Interviewer: The target is a RidA family protein from Euryarchaeota: MKKVLKTTNAPAPVGPYAQGVVAGDFVFVSGQIPVMKTGELVLNDIEKATDVVLDNIEAILKEENLSLQDIIKSEVYLKDLGNFEKFNKIYEKRFSFDIKPSRVTVEVSKLPKNSDIEISCIAYKNKK

The starting binder is a nanobody, numbered sequentially along its chain: EVQLVESGGGVVQPGGSLRLSCAASGFNFYSYWMSWVRQAPGKGPEWVSSISSGGSLTLYADSVKGRFTISRDNSKNTLYLQMNSLRPEDTALYYCAKEASPKRGAFDYSSQGTLVTVSS

Computed backbone of the complex, before any changes:
């Protein structure tokens, strides 16, 4: 069974996609860019941008009573790998768990809205 | 052990301001949404405001929008509530809470909270 996730606590989709999709025990979160709920786009501040992206992901996961701790895979897209150490400083603090997600990080030529970072992820629902 | 210690309450006149603080320890503060909850005399708990783990999303009850500002300093493990334009109906015991889900109203039972009294 597939279920669409929707929250007003993260930016609304601006195209033909859901914020997230639940399929069995897995939650797929669409790529988030550093747009705040207010509509403000964070540019040229990769540390703040990383926090905004992770906050958007967290808000979507909360619709399933999940948190960043439940992420098993993160896919990180940076406009400039020169930002890797600053990005990673925030990421490391936000993922300070015993089991961290698997991760890919790559440089891309362009991201939506000329963003500096985009992250998508897969989370796993731990049955209680 | 999770510990949340509120401070900054007091007695103010209507229209006044106070800044509440909540010192957190015993958990990874940066991993959790935080909230302020208040309880007026003779009433049940009322959610006031929440802030996301990274601080980029702030949410407010309609009764406090435009007057209260929630913030956090993750380097100091501290949550704040700036309360402006205070009214007598804001009189309550204020608690901070660690949230673990999208359902508002979940909160940690602090030993004391901090009392805010707004009266002439």
């Amino acid at each position: 069974m597939k279920k669409v996730l929707k929250t007003t606590n993260a930016p609304a989709p601006v195209g033909p996609y859901a914020q997230g999709v639940v399929a069995g025990d897995f939650v797929f979160v669409s790529g988030q860019i550093p747009v705040m709920k207010t509509g403000e786009l964070v540019l040229n501040d990769i540390e703040k941008a990383t926090d905004v992206v992770l906050d958007n992901i967290e808000a979507i996961l909360k619709e399933e009573n999940l948190s960043l701790q439940d992420i098993i895979k993160s896919e990180v897209y940076l406009k400039d790998l020169g930002n890797f150490e600053k990005f990673n400083k925030i990421y490391e603090k936000r993922f300070s768990f015993d089991i961290k997600p698997s991760r890919v990080t790559v440089e891309v030529s362009k991201l939506p809205k000329n963003s500096d970072i985009e992250i998508s992820c897969i989370a796993y629902k731990n049955k209680k | 052990e999770v510990q949340l210690v509120e401070s900054g309450g007091g007695v103010v006149q209507p229209g006044g301001s106070l800044r509440l603080s909540c010192a957190a320890s015993g958990f990874n503060f940066y991993s959790y949404w935080m909230s302020w909850v208040r309880q007026a005399p003779g009433k049940g708990p009322e959610w006031v405001s929440s802030i996301s783990s990274g601080g980029s999303l702030t949410l407010y009850a309609d009764s406090v929008k435009g007057r209260f500002t929630i913030s956090r300093d993750n380097s100091k493990n501290t949550l704040y509530l700036q309360m402006n334009s205070l009214r007598p109906e804001d009189t309550a015991l204020y608690y901070c809470a660690k949230e673990a889900s999208p359902k508002r109203g979940a909160f940690d039972y602090s030993s004391q909270g901090t009392l805010v009294t707004v009266s002439s």

All structures and binding effects here are predicted, not measured.

Is predicted binding diminished in the binder's G54T variant?

Designer: Yes, greatly. The backbone of binder Gly54 hydrogen-bonds to target Asp55, but with threonine no reliable bound arrangement emerges. This loop may need glycine's small size or flexibility.

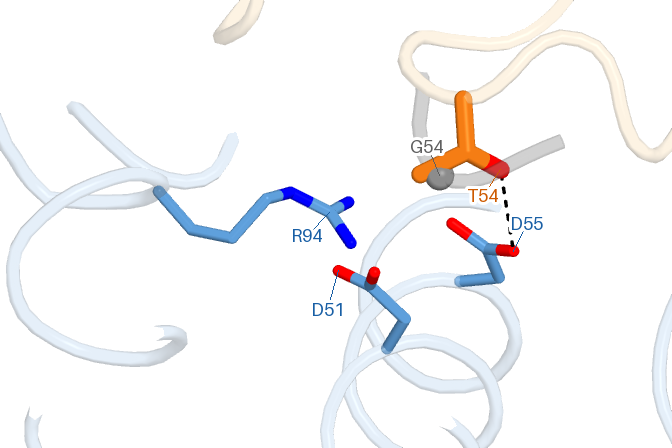
G54T near target Asp51, Asp55 and Arg94, with the old side chain gray, the new one orange and target residues blue. These views use one predicted model apiece and draw its polar contacts as dashes; the text counts only contacts that most of the models share.

Interviewer: Is the interaction likely to be reinforced by S31F/G54D/L59I?

Designer: No, likely badly undermined. Binder Ser31 rests against target Phe97 and binder Leu59 grazes target Asn9 and Lys37, but the variant cannot be placed reliably. The new aspartate may repel target Asp55, though no swap is isolated.

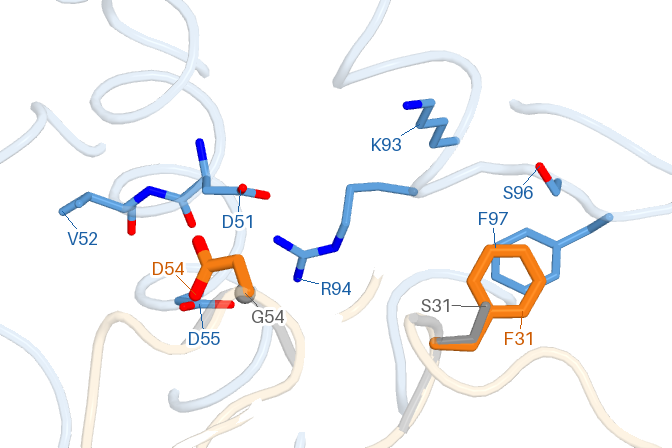
S31F and G54D laid onto the earlier pose, near target Asp55 and Phe97.

Interviewer: Tell me plainly whether S52N helps or harms binding.

Designer: It harms predicted binding severely. Binder Ser52 hydrogen-bonds to target Asp55. Asparagine still touches that residue but loses the bond, perhaps because it is too long.

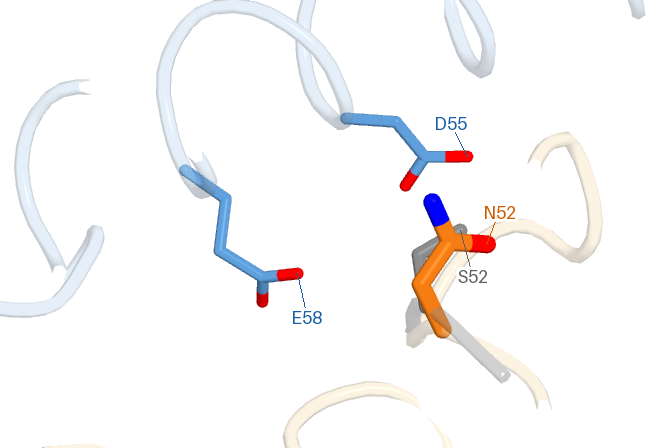
S52N beside target Asp55 and Glu58.

Interviewer: Does Y30F/S56D improve affinity?

Designer: No, predicted affinity drops sharply, leaving no trustworthy complex. Binder Tyr30 and Ser56 hydrogen-bond to target Asp51 and Asp55, respectively. The swaps remove both hydroxyls and bring a negative charge to an acidic patch; either could be responsible.

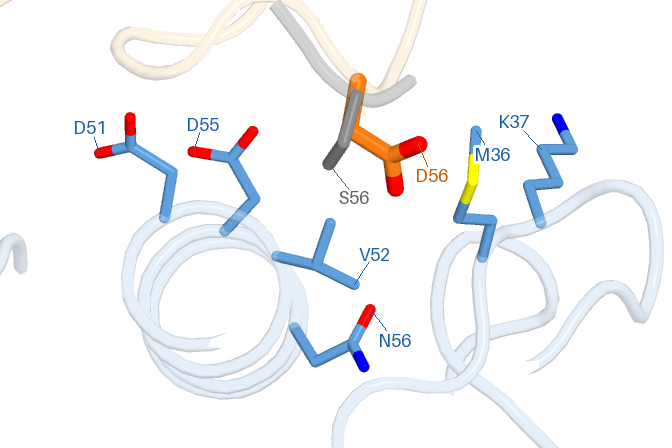
S56D near target Val52 and Asp55.

Interviewer: Does the G55Y/S56I variant gain or lose affinity?

Designer: It loses a great deal of predicted affinity. Binder Ile56 adds contact with target Met36, but two hydrogen bonds to target Asp55 disappear, from the binder's Ser56 side chain and Gly55 backbone. Extra packing apparently cannot replace them.

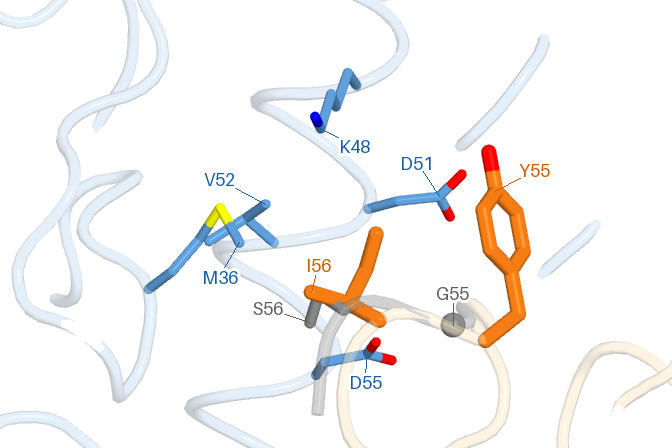
G55Y and S56I near target Met36, Val52 and Asp55.

Interviewer: Is the W33F/G54P version a better binder than the running best?

Designer: No, it is predicted to be far poorer, with no dependable placement. Binder Trp33 hydrogen-bonds to target Glu58 and lies against target Lys62. Phenylalanine lacks its ring NH, and proline has no backbone NH to offer target Asp55, so both are suspects.

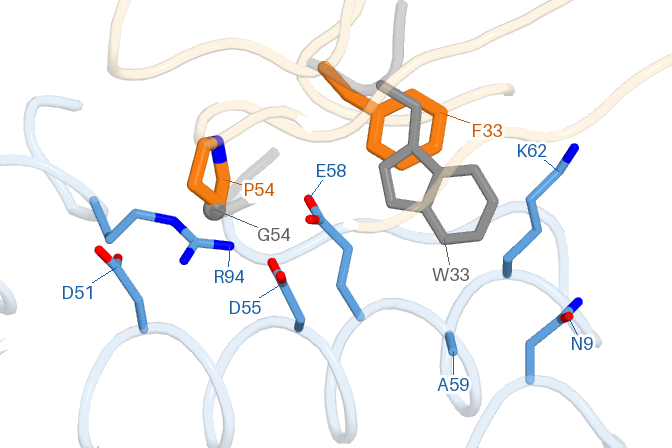
W33F and G54P near target Asp55, Glu58 and Lys62.

Interviewer: Is binding diminished with Y30N/G55R/S101Y?

Designer: Yes, modelled binding is much diminished. Binder Tyr30 bonds to target Asp51 and packs against target Lys93 and Arg94; asparagine merely brushes the latter two. That seems the likeliest cost, since binder Arg55 keeps its backbone bond and binder Tyr101 gains contact with target Ser67.

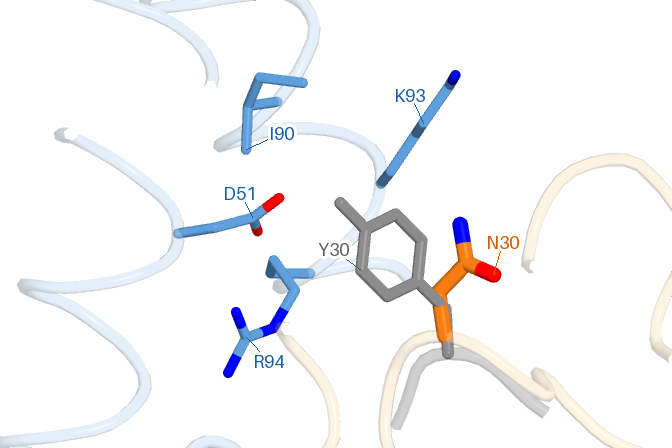
Y30N near target Asp51, Lys93 and Arg94.

Interviewer: Is P102G/R104K likely to reinforce the interaction?

Designer: Yes, it is likely reinforced, and this becomes the running best. Binder Arg104 has no steady partner, whereas lysine forms a salt bridge with target Glu63 and a backbone hydrogen bond to target Asn65. Binder Gly102 touches that asparagine more lightly than proline does. A suppler loop may let lysine reach, but the swaps' contributions cannot be separated.

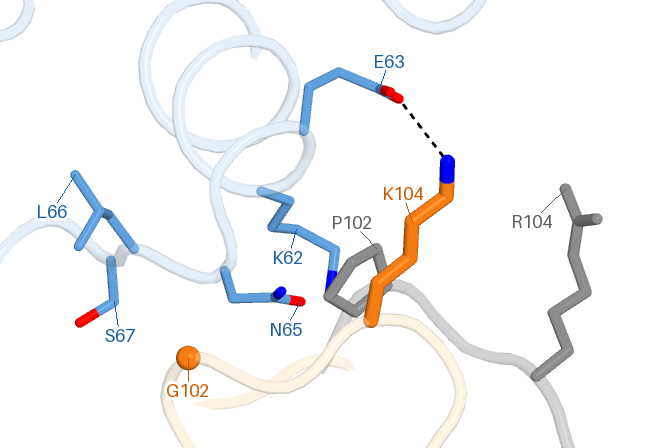
P102G and R104K near target Glu63 and Asn65, with the old binder laid onto the new pose.

Interviewer: Does S31H help or harm?

Designer: It helps predicted binding and is carried forward. Binder Ser31 now only skims target Glu58 and Phe97. Histidine packs against that phenylalanine and hydrogen-bonds to the target's Ser96 and Lys93 backbone. Its polar ring seems to span a gap that serine cannot.

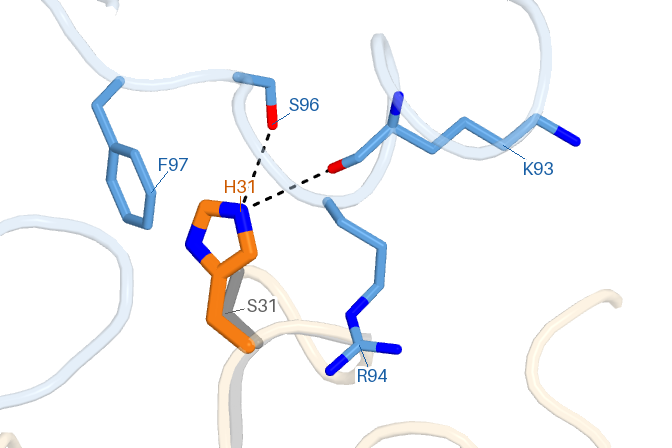
S31H near target Lys93, Ser96 and Phe97.

Interviewer: Does L57I/S101L/G105R improve affinity?

Designer: Yes, computed affinity improves, and all three swaps join the running best. Binder Ile57 stays against target Asn9 while trading target Lys37 for Asp55. Binder Leu101 settles against target Ser67 and Gln69, which serine hardly reaches, and binder Arg105 has no steady partner.

Elsewhere, the binder's Trp33 and Leu59 gain packing with target Ala59 and Asn9, respectively, and its Lys103 gains a backbone bond to target Lys62. The overall fit seems closer, though no single swap can take credit.

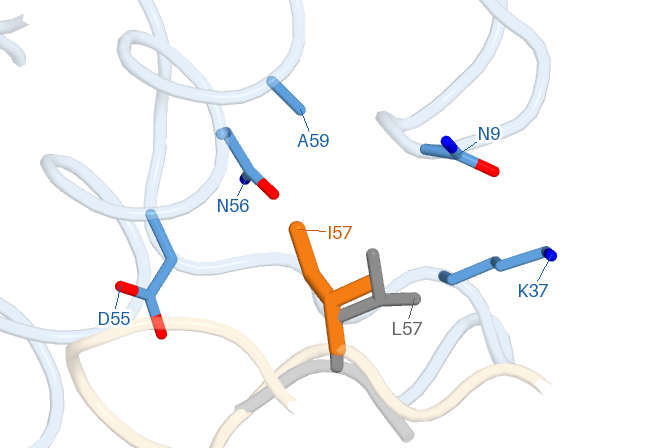
L57I near target Asn9, Lys37 and Asp55.

Interviewer: Does the S52W variant gain or lose affinity?

Designer: It loses heavily in the prediction. Tryptophan gives up the hydrogen bond to target Asp55 and makes only glancing contacts. Binder Leu59 and Leu101 also lose packing, suggesting that the bulky ring disturbs the wider fit.

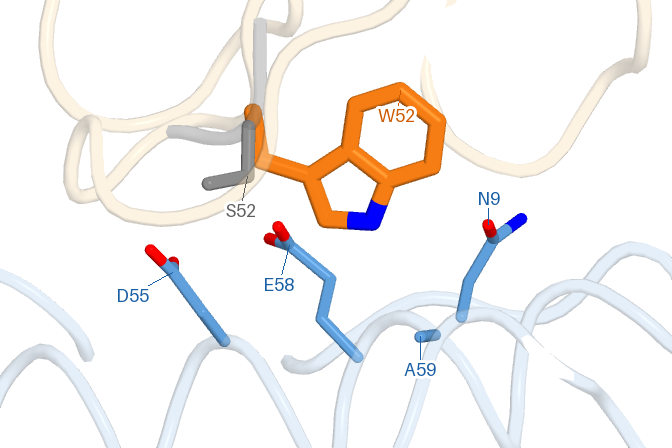
S52W near target Asn9, Asp55, Glu58 and Ala59.

Interviewer: Is the S56N version a better binder than the running best?

Designer: No, they are predicted to be on par, so serine stays. Asparagine preserves both side-chain and backbone bonds to target Asp55, which may be why it is tolerated. Added packing against that residue and target Met36 brings no evident benefit.

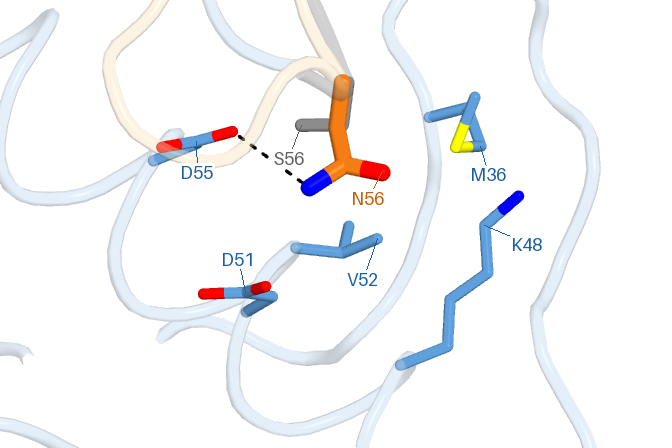
S56N near target Met36, Val52 and Asp55.

Interviewer: Is binding diminished in the Y30N/H31L/S53Y variant?

Designer: Yes, predicted binding falls steeply, and no credible complex emerges. The binder's Tyr30, His31 and Ser53 hydrogen-bond to target Asp51, Ser96 and Glu58, respectively. Replacing all three probably removes too much support, but this round cannot apportion blame.

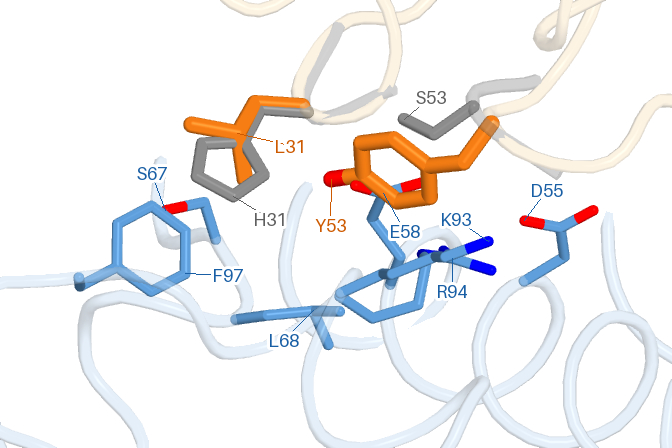
H31L and S53Y laid onto the earlier pose, near target Glu58 and Phe97.

Interviewer: Is the interaction likely to be reinforced by G54Q/K103N?

Designer: No, likely greatly undermined. Binder Gln54 keeps its backbone bond and adds packing with target Asp51, Asp55 and Arg94, but binder Tyr30 loses its packing against target Asp51, possibly through crowding. Binder Asn103 also loses the backbone bond to target Lys62, so either swap could matter.

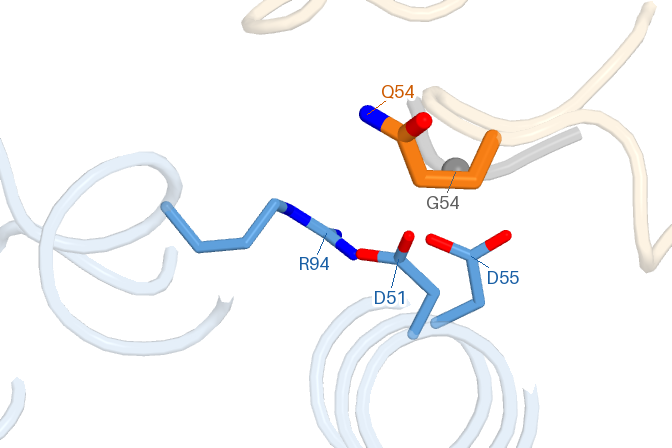
G54Q near target Asp51, Asp55 and Arg94.

Interviewer: Tell me whether H31N/S52N/K103E helps or harms.

Designer: It harms modelled binding badly. Binder Asn31 still engages target Ser96 and Phe97, and binder Asn52 bonds to target Asp55 and Glu58, but packing is lost nearby. Binder Glu103 also drops the backbone bond to target Lys62. The cause may be shared.

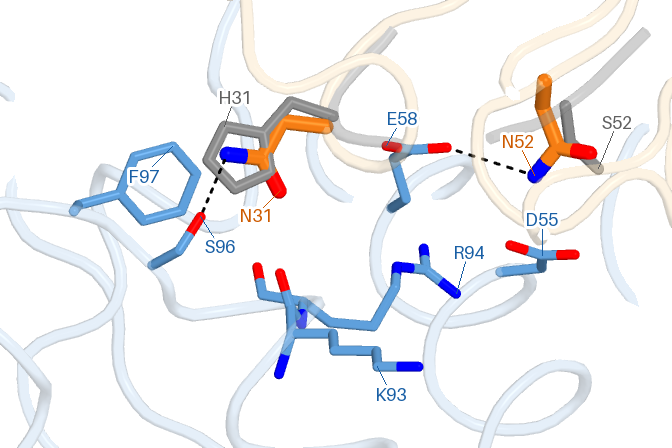
H31N and S52N near target Asp55, Glu58, Ser96 and Phe97.

Interviewer: Does H31S/G102P improve affinity?

Designer: No, expected affinity drops a long way. Restoring these starting residues removes the hydrogen bonds from binder His31 and Asn28 to target Ser96, and from binder Lys103 to target Lys62. Binder Lys104 is still present, so it apparently cannot sustain the gains without histidine, glycine or both.

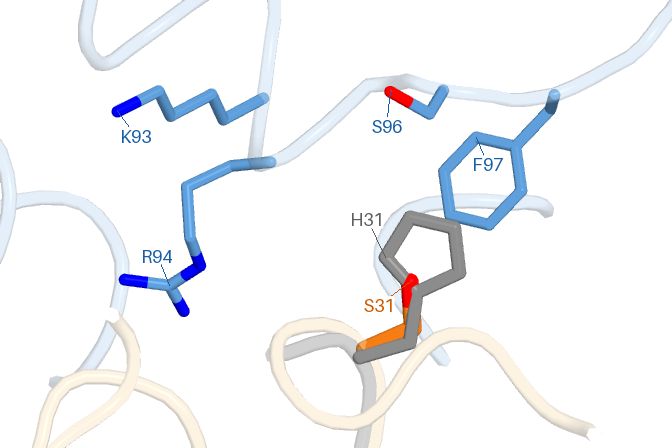
H31S near target Ser96 and Phe97.

Interviewer: On the current running best, does S52N alone gain or lose affinity?

Designer: It again loses much predicted affinity. This time asparagine hydrogen-bonds to both target Asp55 and Glu58, yet the binder's Trp33, Ser56 and Leu59 lose packing with target Ala59, Val52 and Asn9, respectively. As with tryptophan, I infer that a larger side chain fits poorly here.

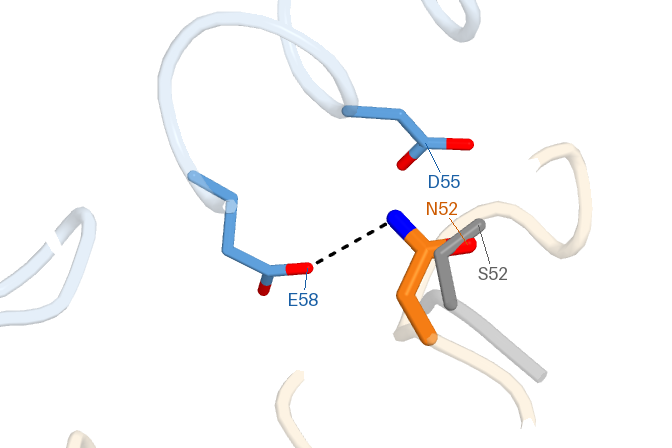
S52N beside target Asp55 and Glu58.

Interviewer: Which design is best overall?

Designer: The one carrying S31H/L57I/S101L/P102G/R104K/G105R. It has a confidently modelled interface and is predicted to bind far better than the start: EVQLVESGGGVVQPGGSLRLSCAASGFNFYHYWMSWVRQAPGKGPEWVSSISSGGSITLYADSVKGRFTISRDNSKNTLYLQMNSLRPEDTALYYCAKEALGKKRAFDYSSQGTLVTVSS

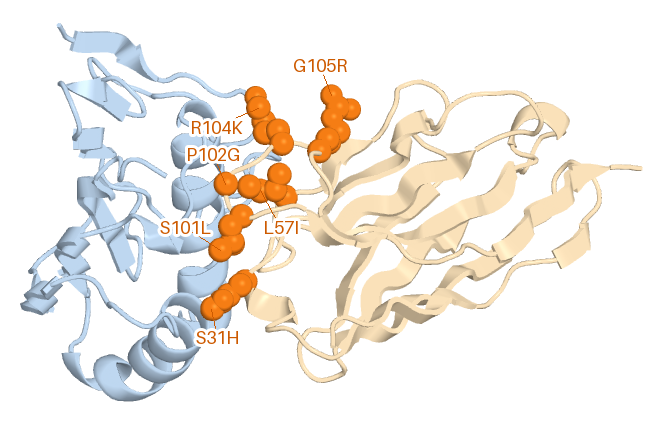
The whole final complex, with the target pale blue, the binder pale orange and side chains that differ from the start as orange spheres.

Interviewer: What does this target want from a binder?

Designer: The predictions favor small hydrogen-bonding residues at binder positions 52 to 56, facing target Asp55 and Glu58: serines at 52 and 53, glycines at 54 and 55, and serine or asparagine at 56. Around them, they favor rings that both pack and hydrogen-bond, with binder Tyr30 at target Asp51, binder His31 at target Ser96 and Phe97, and binder Trp33 at target Glu58 and Lys62.

Grouped swaps support aliphatic packing from the binder's Ile57 and Leu101, flexibility at its Gly102, and its Lys104 opposite target Glu63. Binder Glu99 and Lys103 also hold target Lys62 in the final model.

The predictions argue against enlarging binder positions 52 or 54 and, less directly, against replacing binder Tyr30 or putting acidic side chains near target Asp55. A new contact seems worthwhile only when the surrounding fit survives.